Designing a nanobody against a bacterial BON domain-containing protein

The target was a bacterial protein containing a BON domain, and the sequence used may represent just one domain of it. The binding site covered one face of a helix, a neighbouring strand and nearby loops.

Target sequence: MAVDDKLINVRVDQIFVRRGVDTTKLNYSTAKGSVTITGFLKGRSKTAEPKSNTDMKQIDYMIRKIPNVKGVVWNLQNWRKDGATWKKIMSAKEQFGEGG

The binder was a nanobody of 120 residues, with three variable loops called CDR1, CDR2 and CDR3. Residues are numbered sequentially along each chain, without an antibody numbering scheme.

Starting nanobody: QVQLQESGGGLVQPGGSLRLSCAASGLTSGYYRMSWYRQAPGKERELVATTISSTNFIQYADSVKGRFTISRDNAKNTVSLQMNSLKPEDTAVYYCNLRLFLDDRNENYWGQGTQVTVSS

A model of the two together, with the target as the first chain:
Amino acid sequence: MAVDDKLINVRVDQIFVRRGVDTTKLNYSTAKGSVTITGFLKGRSKTAEPKSNTDMKQIDYMIRKIPNVKGVVWNLQNWRKDGATWKKIMSAKEQFGEGG
Amino acid sequence: QVQLQESGGGLVQPGGSLRLSCAASGLTSGYYRMSWYRQAPGKERELVATTISSTNFIQYADSVKGRFTISRDNAKNTVSLQMNSLKPEDTAVYYCNLRLFLDDRNENYWGQGTQVTVSS
């Protein structure tokens, strides 16, 4: 039997928690090994927040290594993948609705 | 509907200990993460400790490592937080959180909170 899609979601969550991401702003949906990640990617603290193309590539790589993951689709409000490069598209200020 | 009941808060002197407990009812999946968060007045809520029901995963905030221990009783769907060597900066409302993993979404449930006060 294929690995349960709920277990894939658990493993995705574990990756984000280990990286200090505020997972309350994210949602993970998995269908037959195809993972879709939606929401807003923020750290629980400024130092934990993913900031760079390298950070995003590492997270993406770790998710793709989860057993039975067939693909990953990212639909974030504050990051975009242009080909092989990740770009941040919304400031932390705009996410919080505060000056800063 | 998932419901969470926290208990075990109170007033304690620095260096003392408390044990918090959180019992979950209404679970519709065996895939969930239970966590303790805390929030002091005027501060953002922070993750204190977390554990996942289906794995050996445990994580602590740096500020509590070595002093706090999270444990889980899967038969009762209950997590506990043993808090030793308490400091005034541990003063906060402590919240139990459960993140439920479904195929198409994740759901978050929060307890009402229990006050922990550490003062001399």

Every structure and outcome here was computed, with no affinity measurement behind it. Each design was made from the best one so far, called the baseline, and compared with it.

At the start, the nanobody's Tyr31, Ile52, Phe57 and Phe101 lay along the target helix, which presented Lys6, Leu7, Asn9, Val10, Asp13, Gln14, Val17 and Arg18. The nanobody's Arg33 and Arg99 formed salt bridges with target Asp13, and CDR3 ran beside the target strand from Leu26 to Thr30. All substitutions below were in the nanobody.

The first design changed phenylalanine 101 to histidine in CDR3, and predicted affinity stayed about the same. Phenylalanine had rested against the target's Asn9, Val10, Asp13 and Tyr28. Histidine kept the helix contacts but lost Tyr28, to which the nanobody's Arg99 now made a hydrogen bond. A smaller, more polar ring apparently sufficed in this partly polar setting, but the baseline kept phenylalanine.

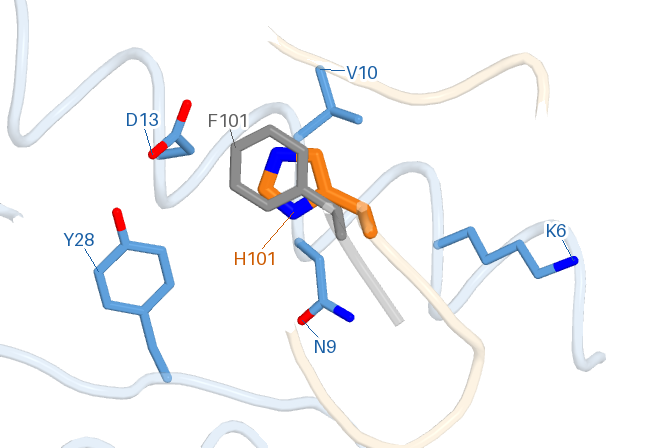
Phenylalanine 101 to histidine near target Asn9, Val10, Asp13 and Tyr28, with the old side chain in gray, the new one in orange and target residues in blue. Only one of the repeated predictions is pictured each time, with dashes for its possible hydrogen bonds; only those that persist from model to model count as bonds in the text.

With tyrosine 31 to phenylalanine, in CDR1, the modelled interaction got weaker. Both rings touched the target's Lys6, Leu7 and Val10, but only tyrosine reached Asp4. The two differ only by a hydroxyl group, which suggests that a polar tip suited the acidic residue at the start of the helix. Tyrosine stayed.

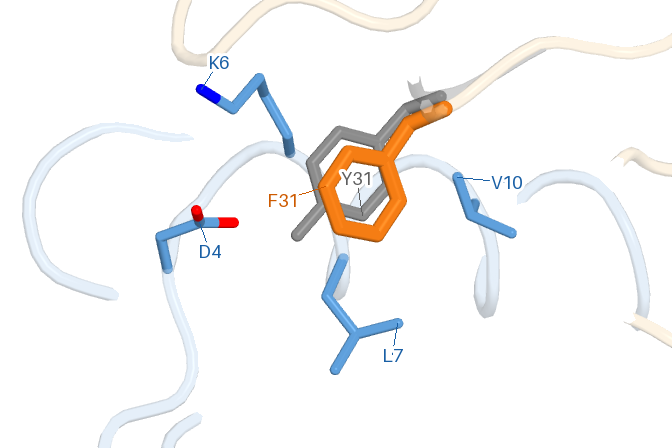
Tyrosine 31 to phenylalanine beside target Asp4, Lys6, Leu7 and Val10.

Changing serine 29 to threonine, also in CDR1, was predicted to be advantageous. Serine had only grazed target Lys6, whereas threonine settled against it. Lysine has a long hydrocarbon stem beneath its charged end, and threonine's extra methyl group probably made use of that surface. This design became the baseline.

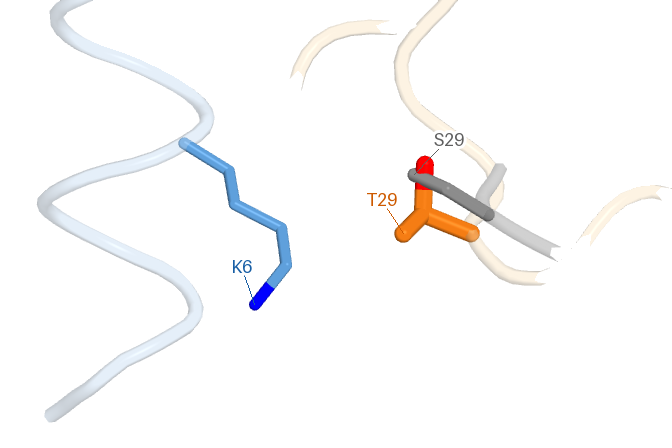
Serine 29 to threonine next to target Lys6.

Two CDR3 substitutions came together, asparagine 106 to threonine and asparagine 108 to aspartate, and predicted affinity rose. Threonine kept the backbone hydrogen bond to target Asn27 and the contact with Tyr28, while giving up asparagine's packing against Asn27 and its hydrogen bond to the Tyr28 backbone. The nanobody's Arg105 now paired with Tyr28, backbone to backbone. Position 108 went from no lasting contact to a faint one with target Thr24. Better pairing with the strand may explain the gain, though neither substitution could be credited alone. Both were carried forward.

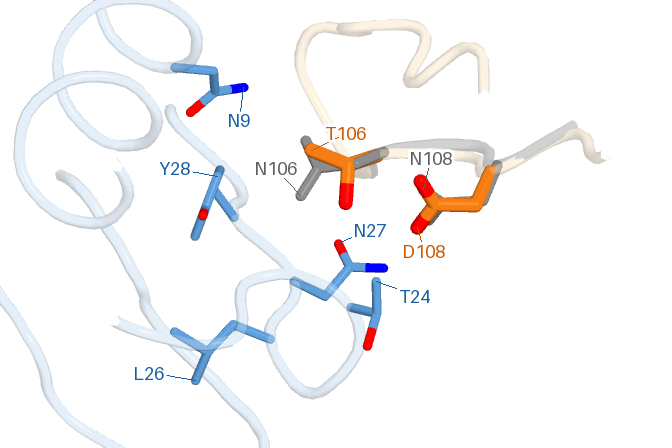
Asparagine 106 to threonine and asparagine 108 to aspartate, with target Thr24, Asn27 and Tyr28.

Arginine 33 to valine, in CDR1, was predicted to be severely damaging. Arginine had formed a salt bridge with target Asp13 and a hydrogen bond to Thr23. The variant could not be placed reliably on the target, so its contacts were unknown. A short, uncharged valine could supply neither bond, which was the likely problem, and the baseline stood.

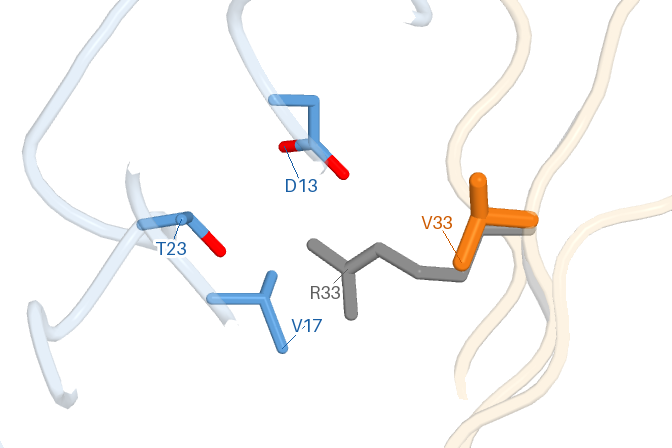
Arginine 33 to valine, with the variant laid onto the earlier design's pose near target Asp13, Val17 and Thr23.

Predicted affinity also fell steeply with arginine 99 to asparagine in CDR3. This arginine had linked separate parts of the site, pairing with target Asp13, touching Thr23 and donating hydrogen bonds to the backbone of Thr23 and Leu26. No dependable binding arrangement emerged for the variant. Asparagine can form hydrogen bonds, but presumably lacked the reach and charge for this job. Arginine was retained.

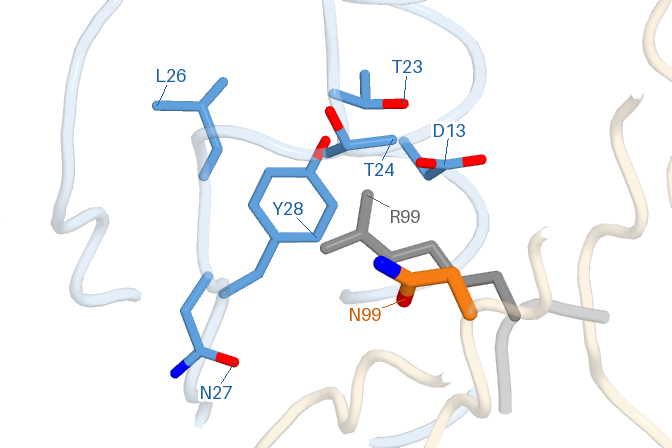
Arginine 99 to asparagine near target Asp13, Thr23 and Leu26.

When CDR3 was changed from aspartate 103 to serine, the modelled interaction got stronger. Aspartate had sat close to the like charge of target Asp5, and its initial salt bridge with Lys6 was already absent from the baseline. Serine removed the charge while keeping the backbone hydrogen bonds to target Asn9 and Thr30. The nanobody's Arg33 also regained a contact with target Val17. Relief of repulsion was the most plausible explanation, and this design became the baseline.

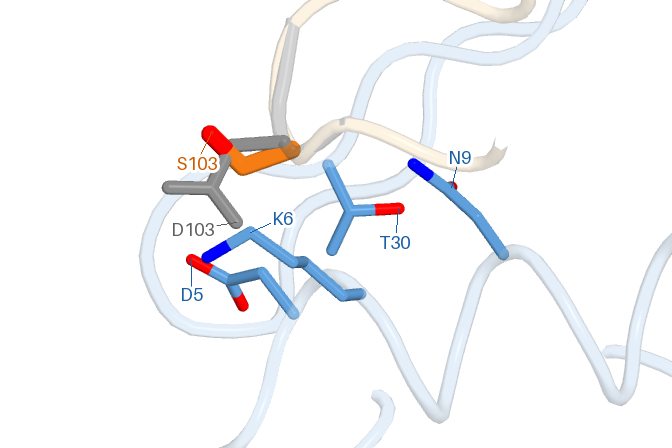
Aspartate 103 to serine among target Asp5, Lys6, Asn9 and Thr30.

The pairing of tyrosine 31 to glutamate with aspartate 108 to serine was far inferior by the score. In the baseline, Tyr31 now made a hydrogen bond to target Asp4 as well as covering Lys6, Leu7 and Val10. Glutamate reached only Leu7 and Val10, and Ser108 lost the faint contact with Thr24. Some contacts with target Val17 and Tyr28 also disappeared. Replacing a ring with a negative charge near Asp4 looked the likelier cause, but the effects were not separated. Neither substitution was kept.

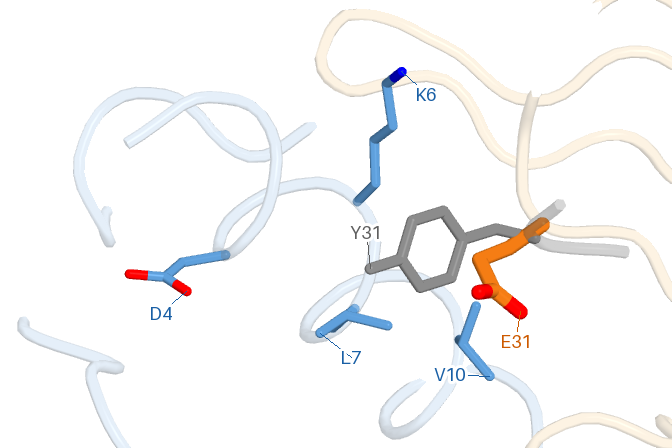
Tyrosine 31 to glutamate beside target Asp4, Lys6, Leu7 and Val10.

Arginine 33 to phenylalanine made the modelled interaction much weaker. Arginine had engaged target Asp13, Val17 and Thr23, while the variant had no trustworthy placement. A hydrophobic ring might suit Val17, but it offers nothing to replace the salt bridge or hydrogen bond. Bulk alone appeared insufficient, and the baseline was unchanged.

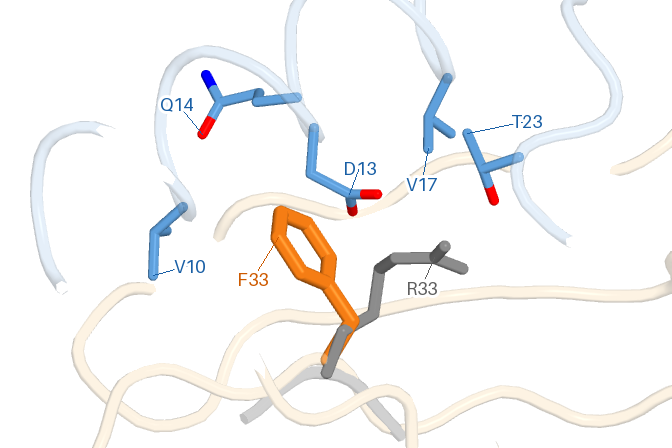
Arginine 33 to phenylalanine, with the variant laid onto the earlier design's pose near target Asp13, Val17 and Thr23.

For aspartate 108 to tyrosine, predicted affinity fell. Aspartate had only brushed target Thr24, whereas tyrosine lay against Thr23 and Thr24 and hydrogen-bonded to their backbone. Meanwhile, the nanobody's Arg99 traded its packing against Thr23 for Tyr28, and Arg33 lost Val17. The ring may have disturbed these arginines, although the contacts did not settle the cause. Added contact at one position need not improve a whole interface. Aspartate remained.

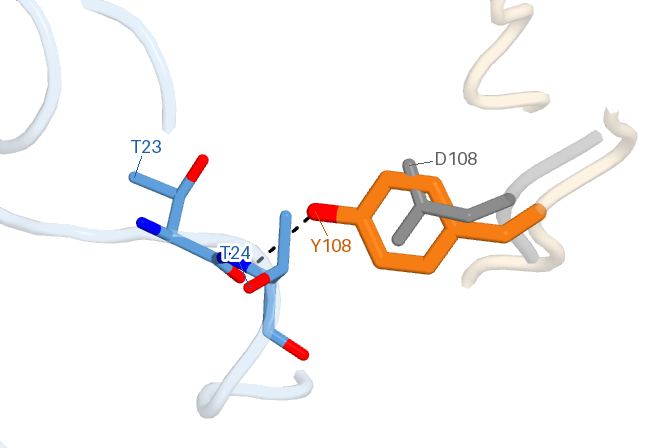
Aspartate 108 to tyrosine next to target Thr23 and Thr24.

Combining tyrosine 31 to histidine with serine 103 to tyrosine was predicted to be highly damaging. Histidine touched only target Lys6, losing Asp4, Leu7 and Val10. Tyr103 kept serine's backbone hydrogen bonds to Asn9 and Thr30 and gained nothing with its ring. Both positions faced the start of the helix, so the new side chains may have interfered with each other, but this design alone could not assign the blame. It was set aside.

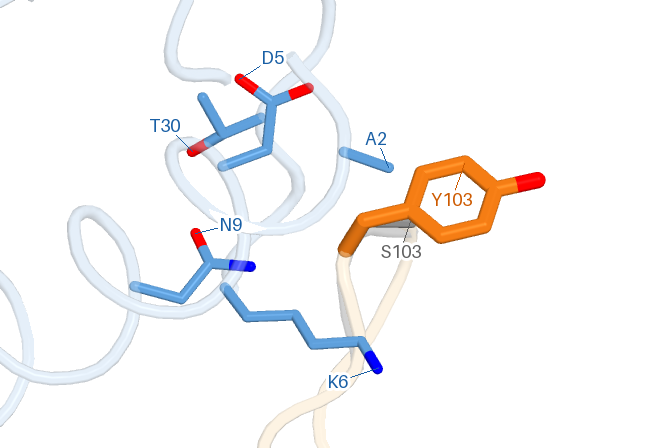
Serine 103 to tyrosine near target Asp5, Lys6, Asn9 and Thr30.

With arginine 99 to serine, predicted affinity dropped sharply. Serine made no persistent contact with the target, so the salt bridge to Asp13 and the hydrogen bonds to Thr23, Leu26 and Tyr28 all went. The nanobody's Ile52 also lost target Val10, and Thr106 lost Tyr28. As with asparagine, a short neutral side chain seemed unable to span the site, and arginine stayed.

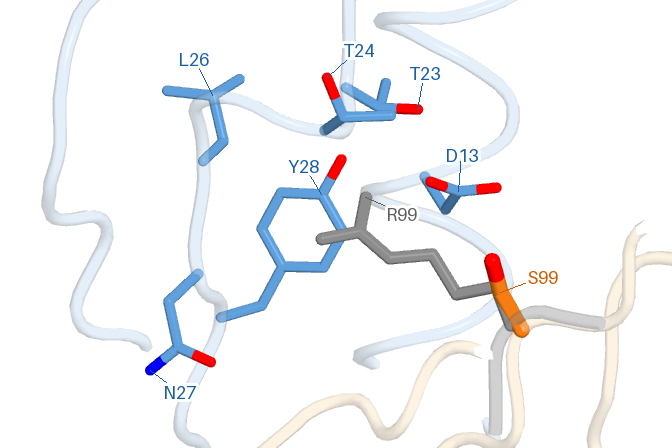
Arginine 99 to serine near target Asp13, Thr23, Leu26 and Tyr28.

The next design joined threonine 50 to glutamine in CDR2 with threonine 106 to isoleucine in CDR3, and it was much inferior by the score. Locally, little changed: position 50 still only skimmed target Val17, and position 106 kept its backbone bond to Asn27 and its contact with Tyr28. Elsewhere, the nanobody's Arg33 and Gln59 stopped packing against Val17, and Gln59 lost its hydrogen bond to target Arg44. The longer Gln50 may have crowded those neighbours, though isoleucine could not be ruled out. Both threonines were retained.

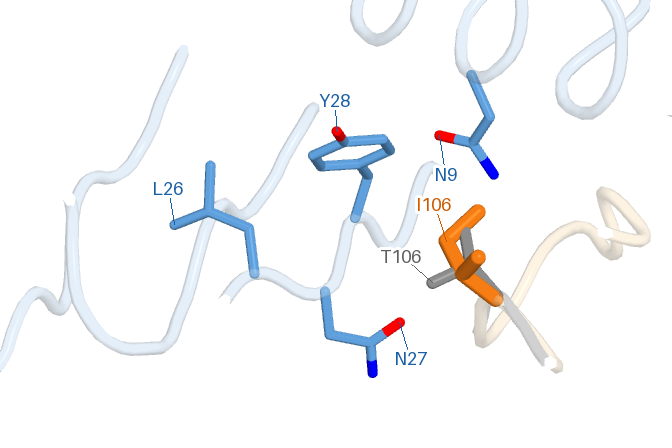
Threonine 106 to isoleucine beside target Asn27 and Tyr28.

Leucine 102 to tyrosine, in CDR3, was predicted to be tolerated, with no clear gain. Both residues hydrogen-bonded to target Asn9 through their own backbone. That bond does not require a particular side chain, which probably explains the indifference. The baseline kept leucine.

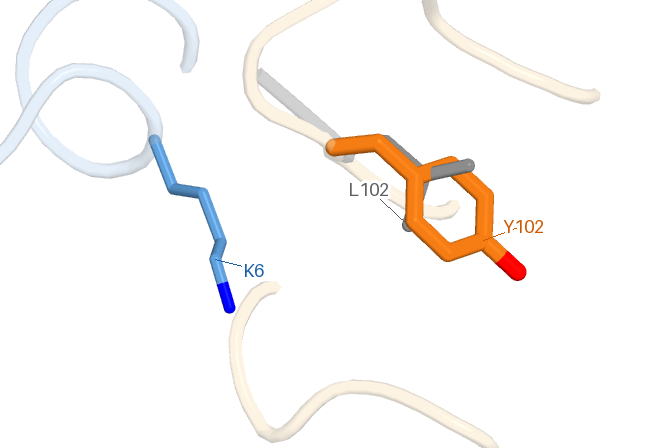
Leucine 102 to tyrosine near target Lys6.

When phenylalanine 57 to leucine in CDR2 was combined with arginine 99 to threonine, the modelled interaction got far weaker. Leucine held on to target Val17 and Arg18 but lost Gln14, and Thr99 kept none of arginine's contacts. New contacts from the nanobody's Ile52 to target Asp13 and from Thr55 to Gln14 did not compensate. Given the earlier results at position 99, losing arginine could account for the drop, leaving the effect of leucine unknown. Neither was adopted.

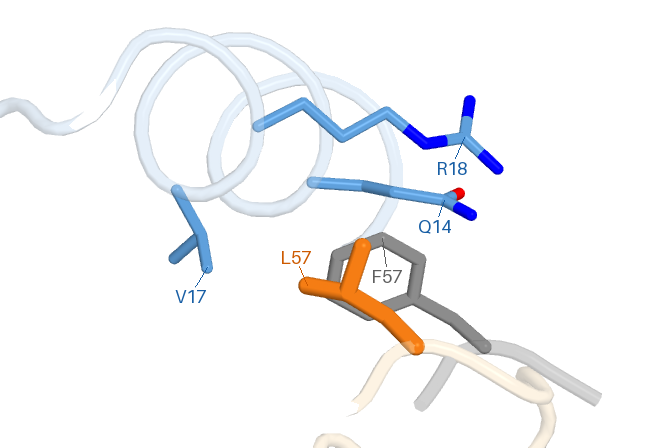
Phenylalanine 57 to leucine against target Gln14, Val17 and Arg18.

Tyrosine 31 to histidine, on its own, left predicted affinity essentially unchanged. Histidine no longer packed against target Asp4, but kept the hydrogen bond to it and the contacts with Lys6, Leu7 and Val10. A salt bridge also appeared between the nanobody's Glu44 and target Lys42. Together with the phenylalanine result, this suggested that position 31 needed a ring able to donate a hydrogen bond. It also implicated Tyr103, alone or in combination, in the earlier loss with His31. The baseline kept Tyr31.

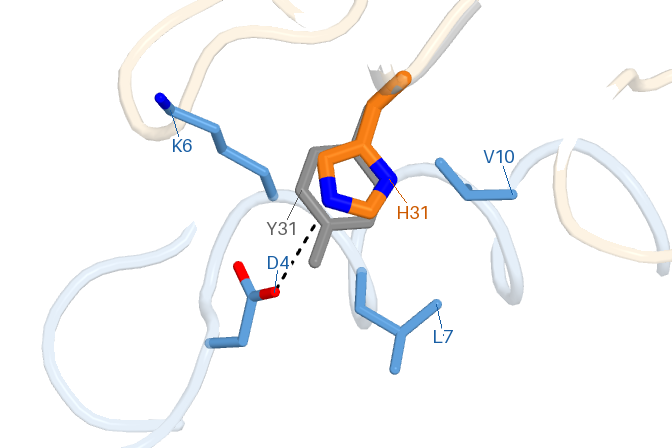
Tyrosine 31 to histidine beside target Asp4, Lys6, Leu7 and Val10.

Arginine 33 to histidine brought a large fall in predicted affinity. Histidine made a hydrogen bond to target Asp13 in place of the salt bridge and reached neither Val17 nor Thr23. The nanobody's Ile52 and Phe57 also lost contacts along the helix. Histidine is shorter and mostly uncharged at neutral pH, so all the replacements tried here pointed to a need for arginine's length and charge. Arginine remained.

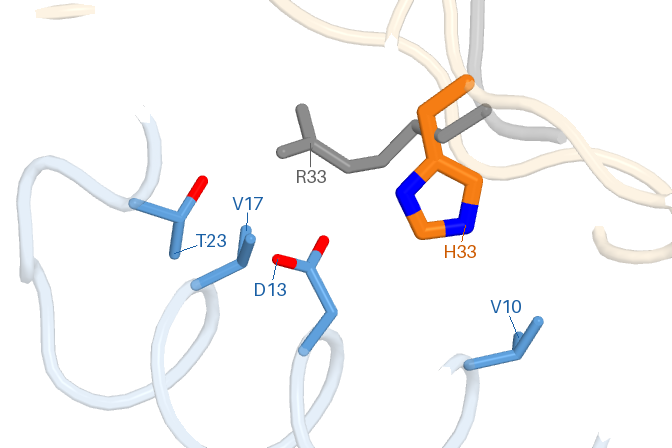
Arginine 33 to histidine near target Asp13, Val17 and Thr23.

With isoleucine 52 to leucine, in CDR2, the modelled interaction was about as strong as before. Leucine kept the contact with target Val10 but lost Gln14, and the nanobody's Arg33 lost Val17. Either hydrophobic shape seemed adequate to cover Val10, and the baseline kept isoleucine.

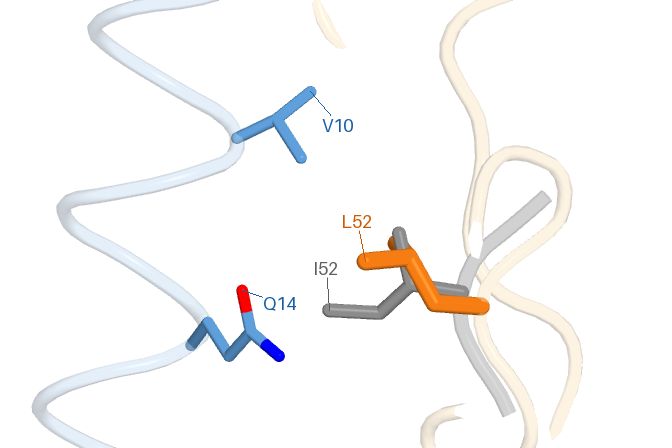
Isoleucine 52 to leucine beside target Val10 and Gln14.

The best design overall therefore carried serine 29 to threonine, aspartate 103 to serine, asparagine 106 to threonine and asparagine 108 to aspartate. It was far superior to the starting nanobody by the score, and its interface was predicted with confidence.

Final nanobody: QVQLQESGGGLVQPGGSLRLSCAASGLTTGYYRMSWYRQAPGKERELVATTISSTNFIQYADSVKGRFTISRDNAKNTVSLQMNSLKPEDTAVYYCNLRLFLSDRTEDYWGQGTQVTVSS

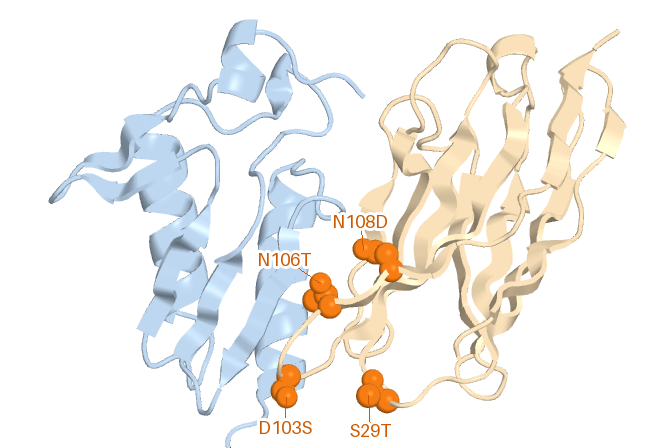
The whole final complex, with the target in pale blue, the nanobody in pale orange and the side chains that differ from the start as orange spheres.

Above all, the predictions favored arginines at nanobody positions 33 and 99, pairing with target Asp13 and reaching toward Thr23. Along the helix, they favored a hydrogen-bonding ring at 31 for target Asp4 and the adjacent hydrophobic surface, and threonine at 29 against Lys6. Isoleucine or leucine served at 52, and phenylalanine or histidine at 101. Phe57 and Gln59 covered the region around target Val17, though neither was tested alone.

In CDR3, the predictions favored keeping the backbone hydrogen bonds to target Asn9, Asn27, Tyr28 and Thr30, with a small neutral residue at 103 and the combination of Thr106 and Asp108. They argued against replacing either arginine, putting negative charge near target Asp4 and Asp5, removing the polar tip at 31, or adding a large ring at 108 and probably at 103.